Side-chain substitutions in a minibinder against a Bacteroidales winged helix-turn-helix protein

The site on this winged helix-turn-helix domain-containing protein from Bacteroidales posed a mixed chemical problem. A helical face rich in aromatic and aliphatic side chains adjoined strands and a loop bearing several carboxylates, so a binder had to cover nonpolar surface while accommodating charged groups that are costly to remove from water.

Target sequence: MLKELINSDTKLICDTLAEKGMLTIHDLEVITGYREMYIYLALGWLSKENKINYVEKDDDLYIELNA

Starting binder, 79 residues: SEEEKRLKQEAIEKIKKLMPRLAPEEAMLFFFLDAMLEYVEENNFSVETYRAILRLLDSAENFIKKLEKIRKIEEKINN

Predicted starting complex, target first:
């Protein structure tokens, strides 16, 4: 159920991070239009697949693609 | 600073309280929290970054509460 939704969302999130560089979760919400919870679930999937890292930048938490 | 140490422990404790509330079918949210726990345990952040993390955890908690409610409804249907 959530897996099919997350697969679609993970592709868009990865494409966004590849294009824009590192972003906060709020940035991802604004750019993708997805609700925060969908972002969390997608990030959970991407973390399990070792495709993203968390980074502290400018006193906030950012998401970046793993090289 | 003492404030940063306090906030670090607060974030760690909150994540550890939330993770056991998830059912196996909620694995994606578990992975999100587990990755966050590892990152918080291994690093030190500014006060502002901890505040951002704690706000994210509040949102995750609200979602977990909704999941718990759904599971209670499902248990009643199966009984």
């Amino acid at each position: 159920m959530l897996k099919e939704l997350i697969n679609s969302d993970t592709k868009l999130i990865c494409d966004t991070l590849a294009e824009k560089g590192m972003l906060t979760i709020h940035d991802l919400e604004v750019i993708t239009g997805y609700r925060e919870m969908y972002i969390y679930l997608a990030l959970g999937w991407l973390s399990k697949e070792n495709k993203i890292n968390y980074v502290e930048k400018d006193d906030d938490l950012y998401i970046e693609l793993n090289a | 600073s003492e404030e940063e140490k306090r906030l670090k422990q607060e974030a760690i404790e909150k994540i550890k309280k939330l993770m056991p509330r998830l059912a196996p079918e909620e694995a994606m949210l578990f992975f999100f929290l587990d990755a966050m726990l590892e990152y918080v345990e291994e690093n030190n952040f500014s006060v502002e970054t901890y505040r951002a993390i704690l706000r994210l955890l509040d949102s995750a908690e609200n979602f977990i509460k909704k999941l718990e409610k759904i599971r209670k409804i499902e248990e009643k249907i199966n009984n």

All structures and outcomes here were computed, and each verdict reflects a prediction about the interface, not a measured affinity.

In the starting model, the binder's second helix ran across the target from Trp45 to Tyr54. The following loop and the start of the third helix met target Glu56, Asp59 and Asp60, and the third helix continued past target Tyr40 and Met37. Each round applied one or more substitutions to the template, meaning the best design up to that point.

Round 1 tested F31K in the second helix, where the phenylalanine lay against target Gly44 and Lys48. Predicted affinity decreased sharply, and the variant could not be placed on the target with confidence. Glycine leaves an open patch on a helix that a flat ring can cover, whereas lysine probably covered it poorly and brought a positive charge close to target Lys48.

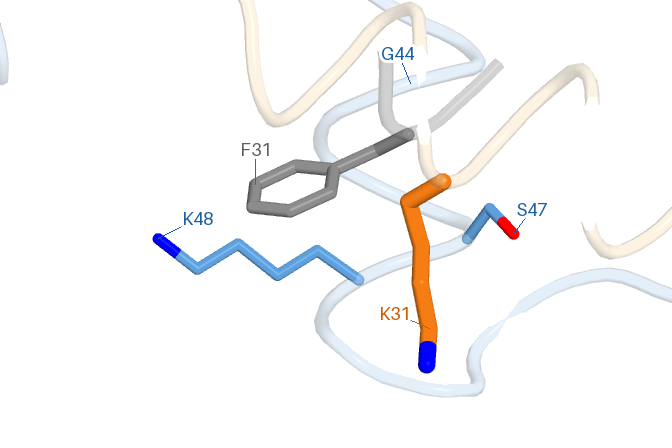
F31K beside target Gly44, Ser47 and Lys48, with the old side chain in gray, the new one in orange and target residues in blue. In every panel, a dashed line is a polar contact in that particular model; only those that persist from model to model count as bonds in the text.

In round 2, T49Y replaced a third-helix threonine that hydrogen-bonded to target Glu56 and to the backbone of Asp59 and Asp60. The result was a large decrease in predicted affinity. No reliable binding arrangement emerged, suggesting that tyrosine was too bulky for this turn and held its hydroxyl too far out to make the same bonds.

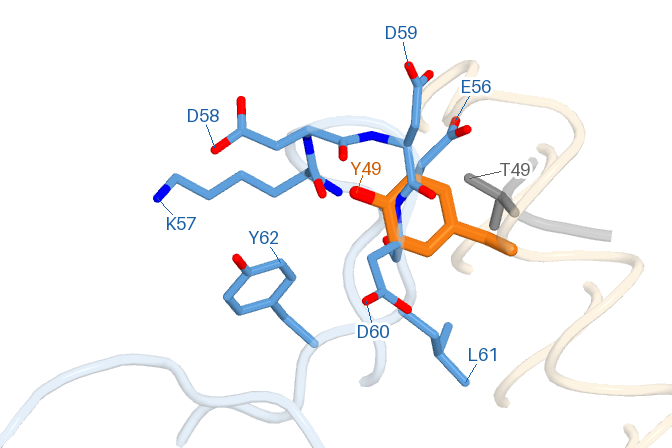
T49Y laid onto the template's pose, with target residues Glu56 through Tyr62.

Round 3 introduced M28A, shortening a second-helix methionine that touched target Ile6, Leu41 and Trp45. Predicted affinity increased, and the variant became the template. Alanine kept the contacts with Leu41 and Trp45 but no longer reached Ile6. A methyl group may have been enough here, with the added benefits of favoring a helix and having no flexible chain to immobilize.

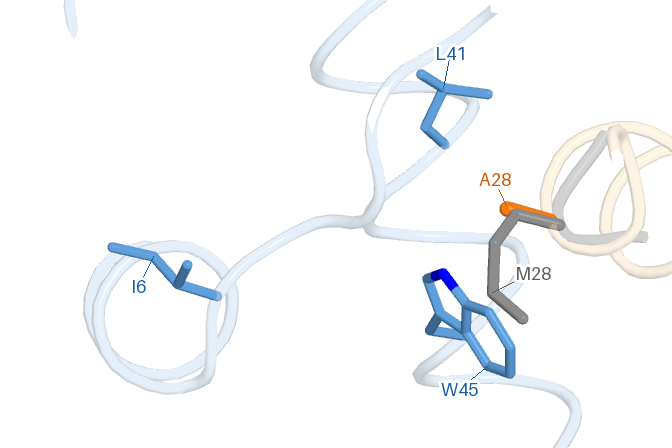
M28A with target Ile6, Leu41 and Trp45.

Round 4 made F63I in the third helix, where the template's phenylalanine contacted target Met37. Predicted affinity was essentially unchanged, so the template was kept. Isoleucine touched target Met37 and Tyr40, and binder Leu29 also reached Tyr40, but the extra contacts brought no evident benefit.

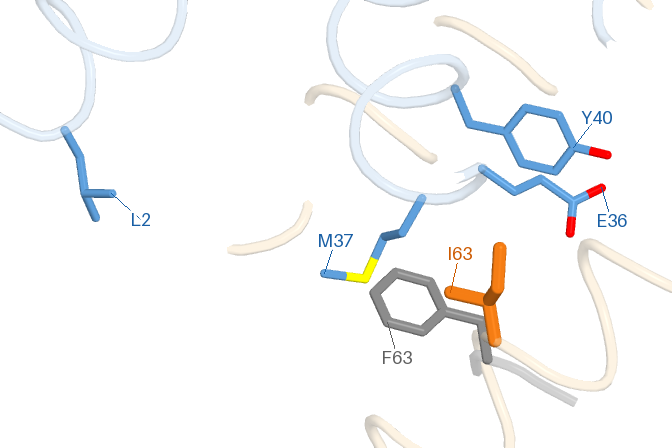
F63I among target Leu2, Glu36, Met37 and Tyr40.

In round 5, F63Y added a hydroxyl to the same ring beside target Met37. Predicted affinity again held level, and the substitution was not adopted. Tyrosine retained Met37 and extended to target Leu2. The position appeared to accept several large side chains about equally.

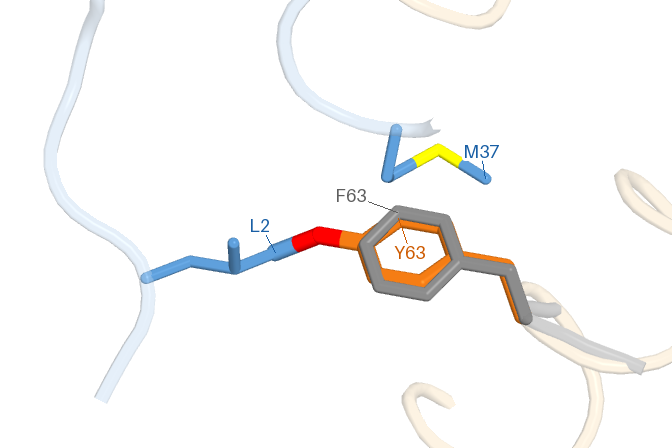
F63Y with target Leu2 and Met37.

Farther along the third helix, round 6 applied I70R to a residue that only grazed target Met1. There was no appreciable change in predicted affinity, and the template stood. Arginine found no stable partner, although binder Leu29 gained contact with target Tyr40. Position 70 probably lay too far toward the edge for its charge to matter.

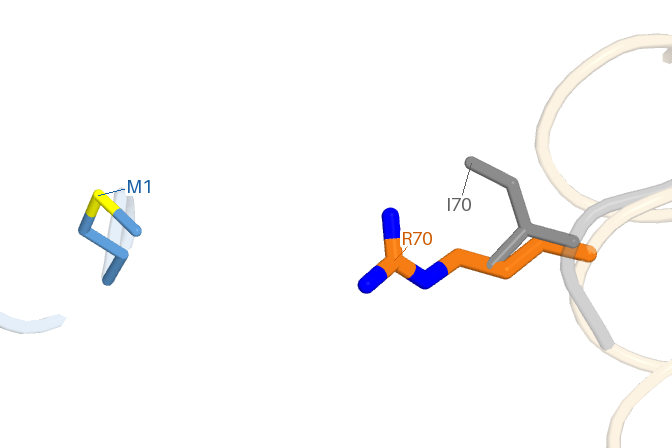
I70R near target Met1.

Round 7 combined A35F and A60I. Binder Ala35 lightly touched target Ser47 and Tyr54 from the second helix, while Ala60 rested on target Tyr40 from the third. Together the substitutions decreased predicted affinity. Both new side chains contacted those same partners, but binder Phe32 shifted from target Ile25 toward Gly44 and Tyr54, and the backbone of binder Leu56 lost its hydrogen bond to Tyr40. The added bulk may have displaced neighboring packing, though neither substitution could be blamed separately.

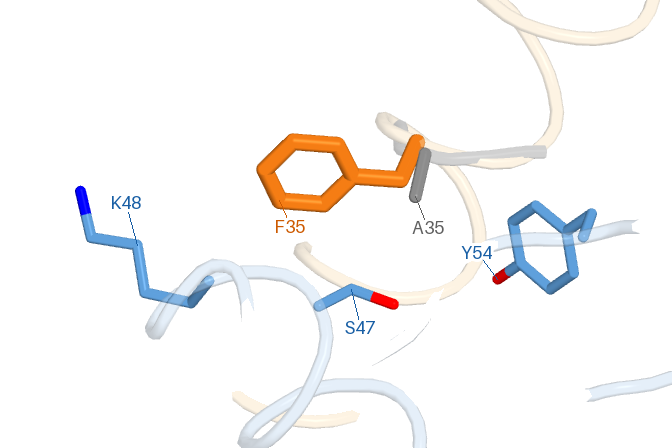
A35F with target Ser47, Lys48 and Tyr54.

Round 8 paired A28Q, at the alanine facing target Leu41 and Trp45, with S59P, at a third-helix serine that hydrogen-bonded to target Glu36 and touched Tyr40. Predicted affinity decreased. Glutamine kept the alanine's contacts and reached target Ile6, whereas proline merely lay against Glu36. Loss of the serine hydroxyl, helix strain from proline and renewed bulk at position 28 were all plausible contributors.

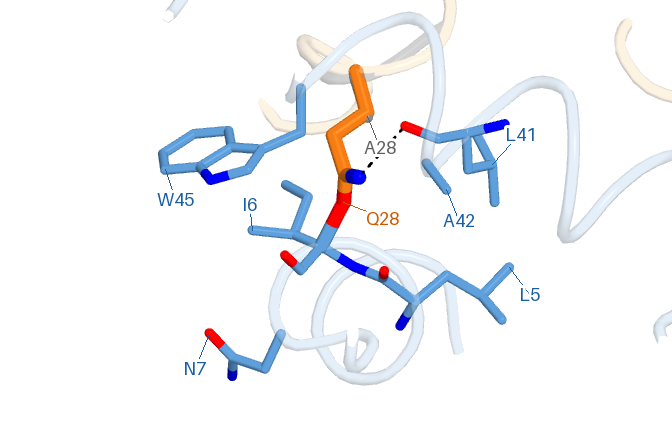
A28Q with nearby target residues, including Ile6, Leu41 and Trp45.

In round 9, L56F enlarged a third-helix leucine that sat against target Ile25 and Tyr40 and hydrogen-bonded to Tyr40 through its backbone. A steep decrease in predicted affinity followed. Phenylalanine touched both residues without that bond, and the second helix rearranged its contacts: binder Phe31, Phe32 and Met36 lost target Gly44, Tyr40 and Leu61, respectively. Despite some new contacts elsewhere, the ring seemed too large to fit without disturbing the center of the interface.

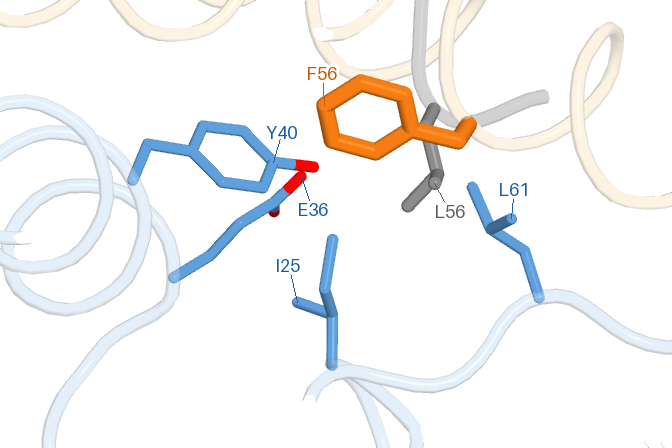
L56F among target Ile25, Glu36, Tyr40 and Leu61.

Round 10 examined S59P alone, removing the serine that engaged target Glu36 and Tyr40. Predicted affinity decreased greatly, and the modelled complex was uncertain. Proline lacks both a hydroxyl and a backbone amide hydrogen, so it probably cost an interface bond and distorted the helix. The contacts did not explain why the decrease had been milder alongside A28Q.

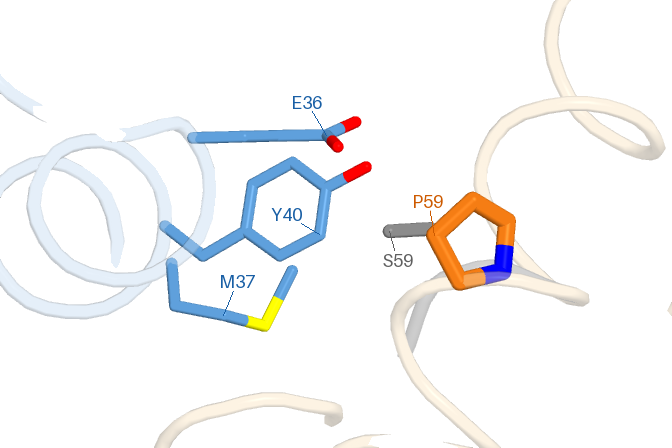
S59P laid onto the template's pose, with target Glu36, Met37 and Tyr40.

Round 11 brought together Q9K, at a first-helix position with no persistent target contact, and A35G, at the alanine skimming target Ser47 and Tyr54. Predicted affinity stayed about the same, and neither was carried forward. Lysine remained off the interface, glycine kept the marginal contacts, and binder Phe32 gained target Tyr54. The methyl group at position 35 apparently contributed little in this template.

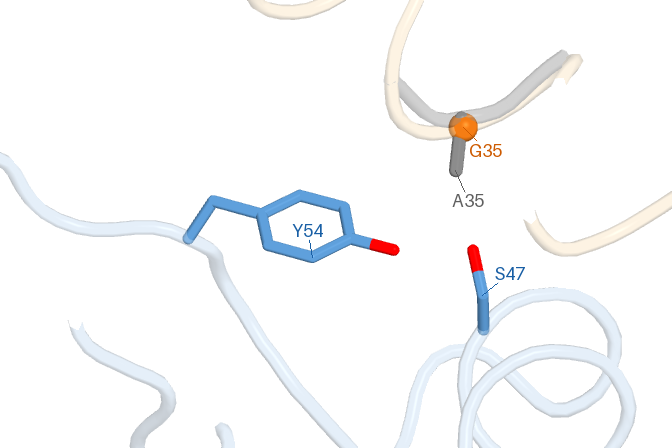
A35G beside target Ser47 and Tyr54.

In round 12, E74D shortened a glutamate near the end of the third helix that brushed target Met1. The change was neutral for predicted affinity and was set aside. Aspartate preserved the charge and made no lasting target contact, consistent with a peripheral position.

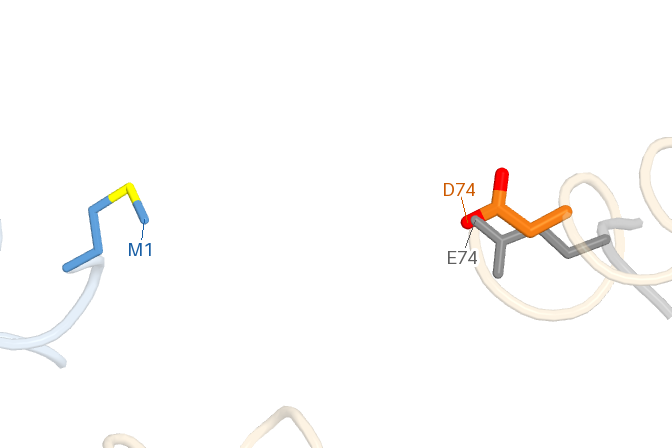
E74D near target Met1.

Round 13 joined A60L, at the alanine on target Tyr40, with L67H, at a third-helix leucine in faint contact with target Met1. The pair decreased predicted affinity. Binder Leu60 touched target Met37 and Tyr40, while His67 had no steady partner. Binder Leu29 gained contacts, but Met36 lost target Leu61 and the Leu56 backbone lost its bond to Tyr40. As in round 7, crowding at position 60 was a possible cause, although the accompanying substitution prevented a firm assignment.

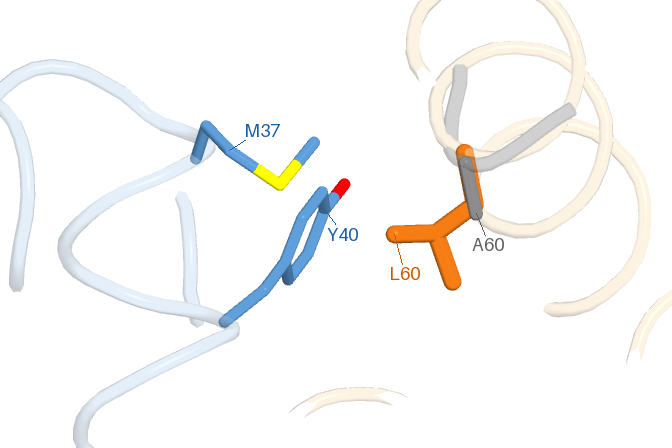
A60L with target Met37 and Tyr40.

Round 14 introduced M36I and L56I. Binder Met36, in the second helix, had contacted target Tyr54 and Leu61, and Leu56 had contacted target Ile25 and Tyr40. Predicted affinity increased, and both substitutions entered the template. Ile36 retained only Tyr54, while Ile56 kept both partners without the backbone hydrogen bond. Binder Ala35 settled onto Tyr54, binder Ser59 formed a hydrogen bond to Tyr40, and a close approach between the like charges of binder Glu48 and target Asp59 disappeared. The compact, branched side chains may have let the helices seat better, but their individual effects were not separated.

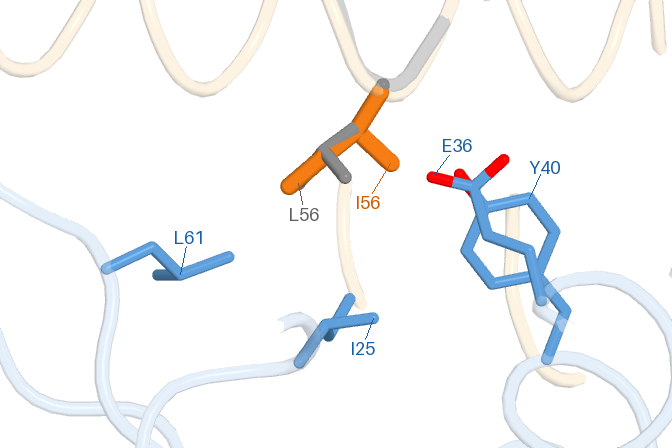
L56I among target Ile25, Glu36, Tyr40 and Leu61.

In round 15, Y39T replaced a second-helix tyrosine that lay on target Tyr54, Val55 and Leu61 and hydrogen-bonded to the backbone of Glu56. An increase in predicted affinity made this variant the new template. Threonine touched only Tyr54, and binder Ile53 now reached Leu61. Removing the ring may have let the third helix approach the target strands, since the contacts lost at position 39 would not themselves explain a gain.

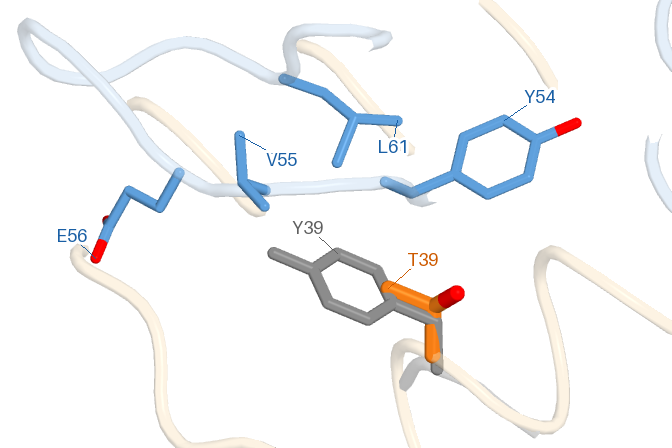
Y39T with target Tyr54, Val55, Glu56 and Leu61.

Round 16 tested L29V and A35N in the second helix, where the leucine now contacted target Tyr40 and the alanine contacted target Tyr54. Predicted affinity decreased. Valine lost Tyr40 and only grazed target Leu41, while asparagine touched target Ser47 and Tyr54, and the backbone of binder Phe31 gained a hydrogen bond to Ser47. Either reduced cover of Tyr40 or partial burial of a polar amide could have outweighed the added contacts.

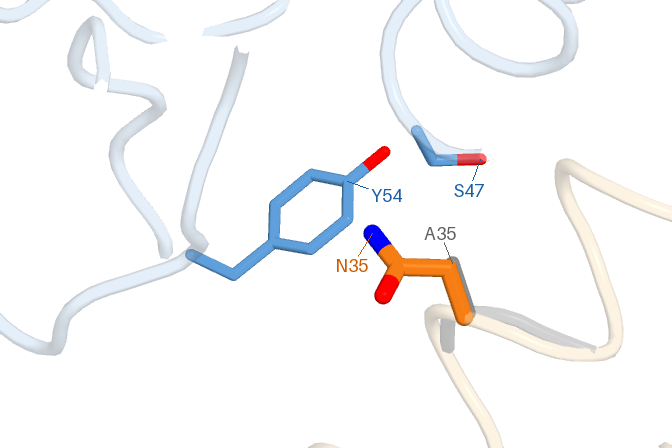
A35N beside target Ser47 and Tyr54.

Round 17 made I36L at the isoleucine resting on target Tyr54. Predicted affinity was effectively the same, and the template was retained. Leucine made the same contact, suggesting that the branching pattern mattered little at this position.

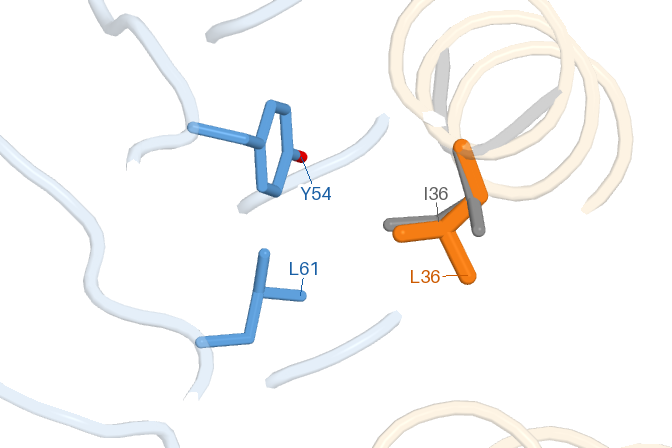
I36L with target Tyr54 and Leu61.

The best design overall was the template from round 15, carrying M28A, M36I, Y39T and L56I. Its predicted affinity was far higher than that of the starting binder, and its interface was modelled with confidence.

Final binder: SEEEKRLKQEAIEKIKKLMPRLAPEEAALFFFLDAILETVEENNFSVETYRAILRILDSAENFIKKLEKIRKIEEKINN

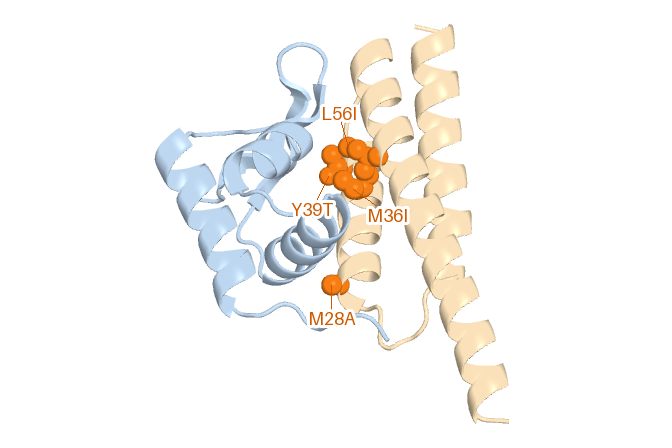
The final complex, with the target in pale blue, the binder in pale orange and the side chains that differ from the start as orange spheres.

Taken together, the predictions favored a nonpolar center flanked by short hydrogen-bonding side chains. Binder Phe31 covered target Gly44, Trp45 and Lys48, while binder Phe32 and Ile56 shared target Ile25 and Tyr40, with Leu29 also on Tyr40. Position 31 suited an aromatic ring, and position 56 an aliphatic chain. At the acidic edge, binder Ser46 and Thr49 hydrogen-bonded to target Glu56 and the turn around Asp59, and binder Ser59 bonded to target Glu36 and Tyr40. The roles of Phe32 and Ser46 rested on modelled contacts alone, as neither was varied.

Around that center, the predictions favored modest size: alanine at binder position 28, threonine at 39, and isoleucine or leucine at 36. Small residues also appeared preferable at 35 and 60, although that evidence came only from paired substitutions. Position 63 accepted phenylalanine, tyrosine or isoleucine, and positions 9, 70 and 74 tolerated the changes tried. The substitutions most clearly disfavored were lysine at 31, a large ring at 49 or 56, and proline at 59. Bulk added for extra contact did not increase predicted affinity against this target.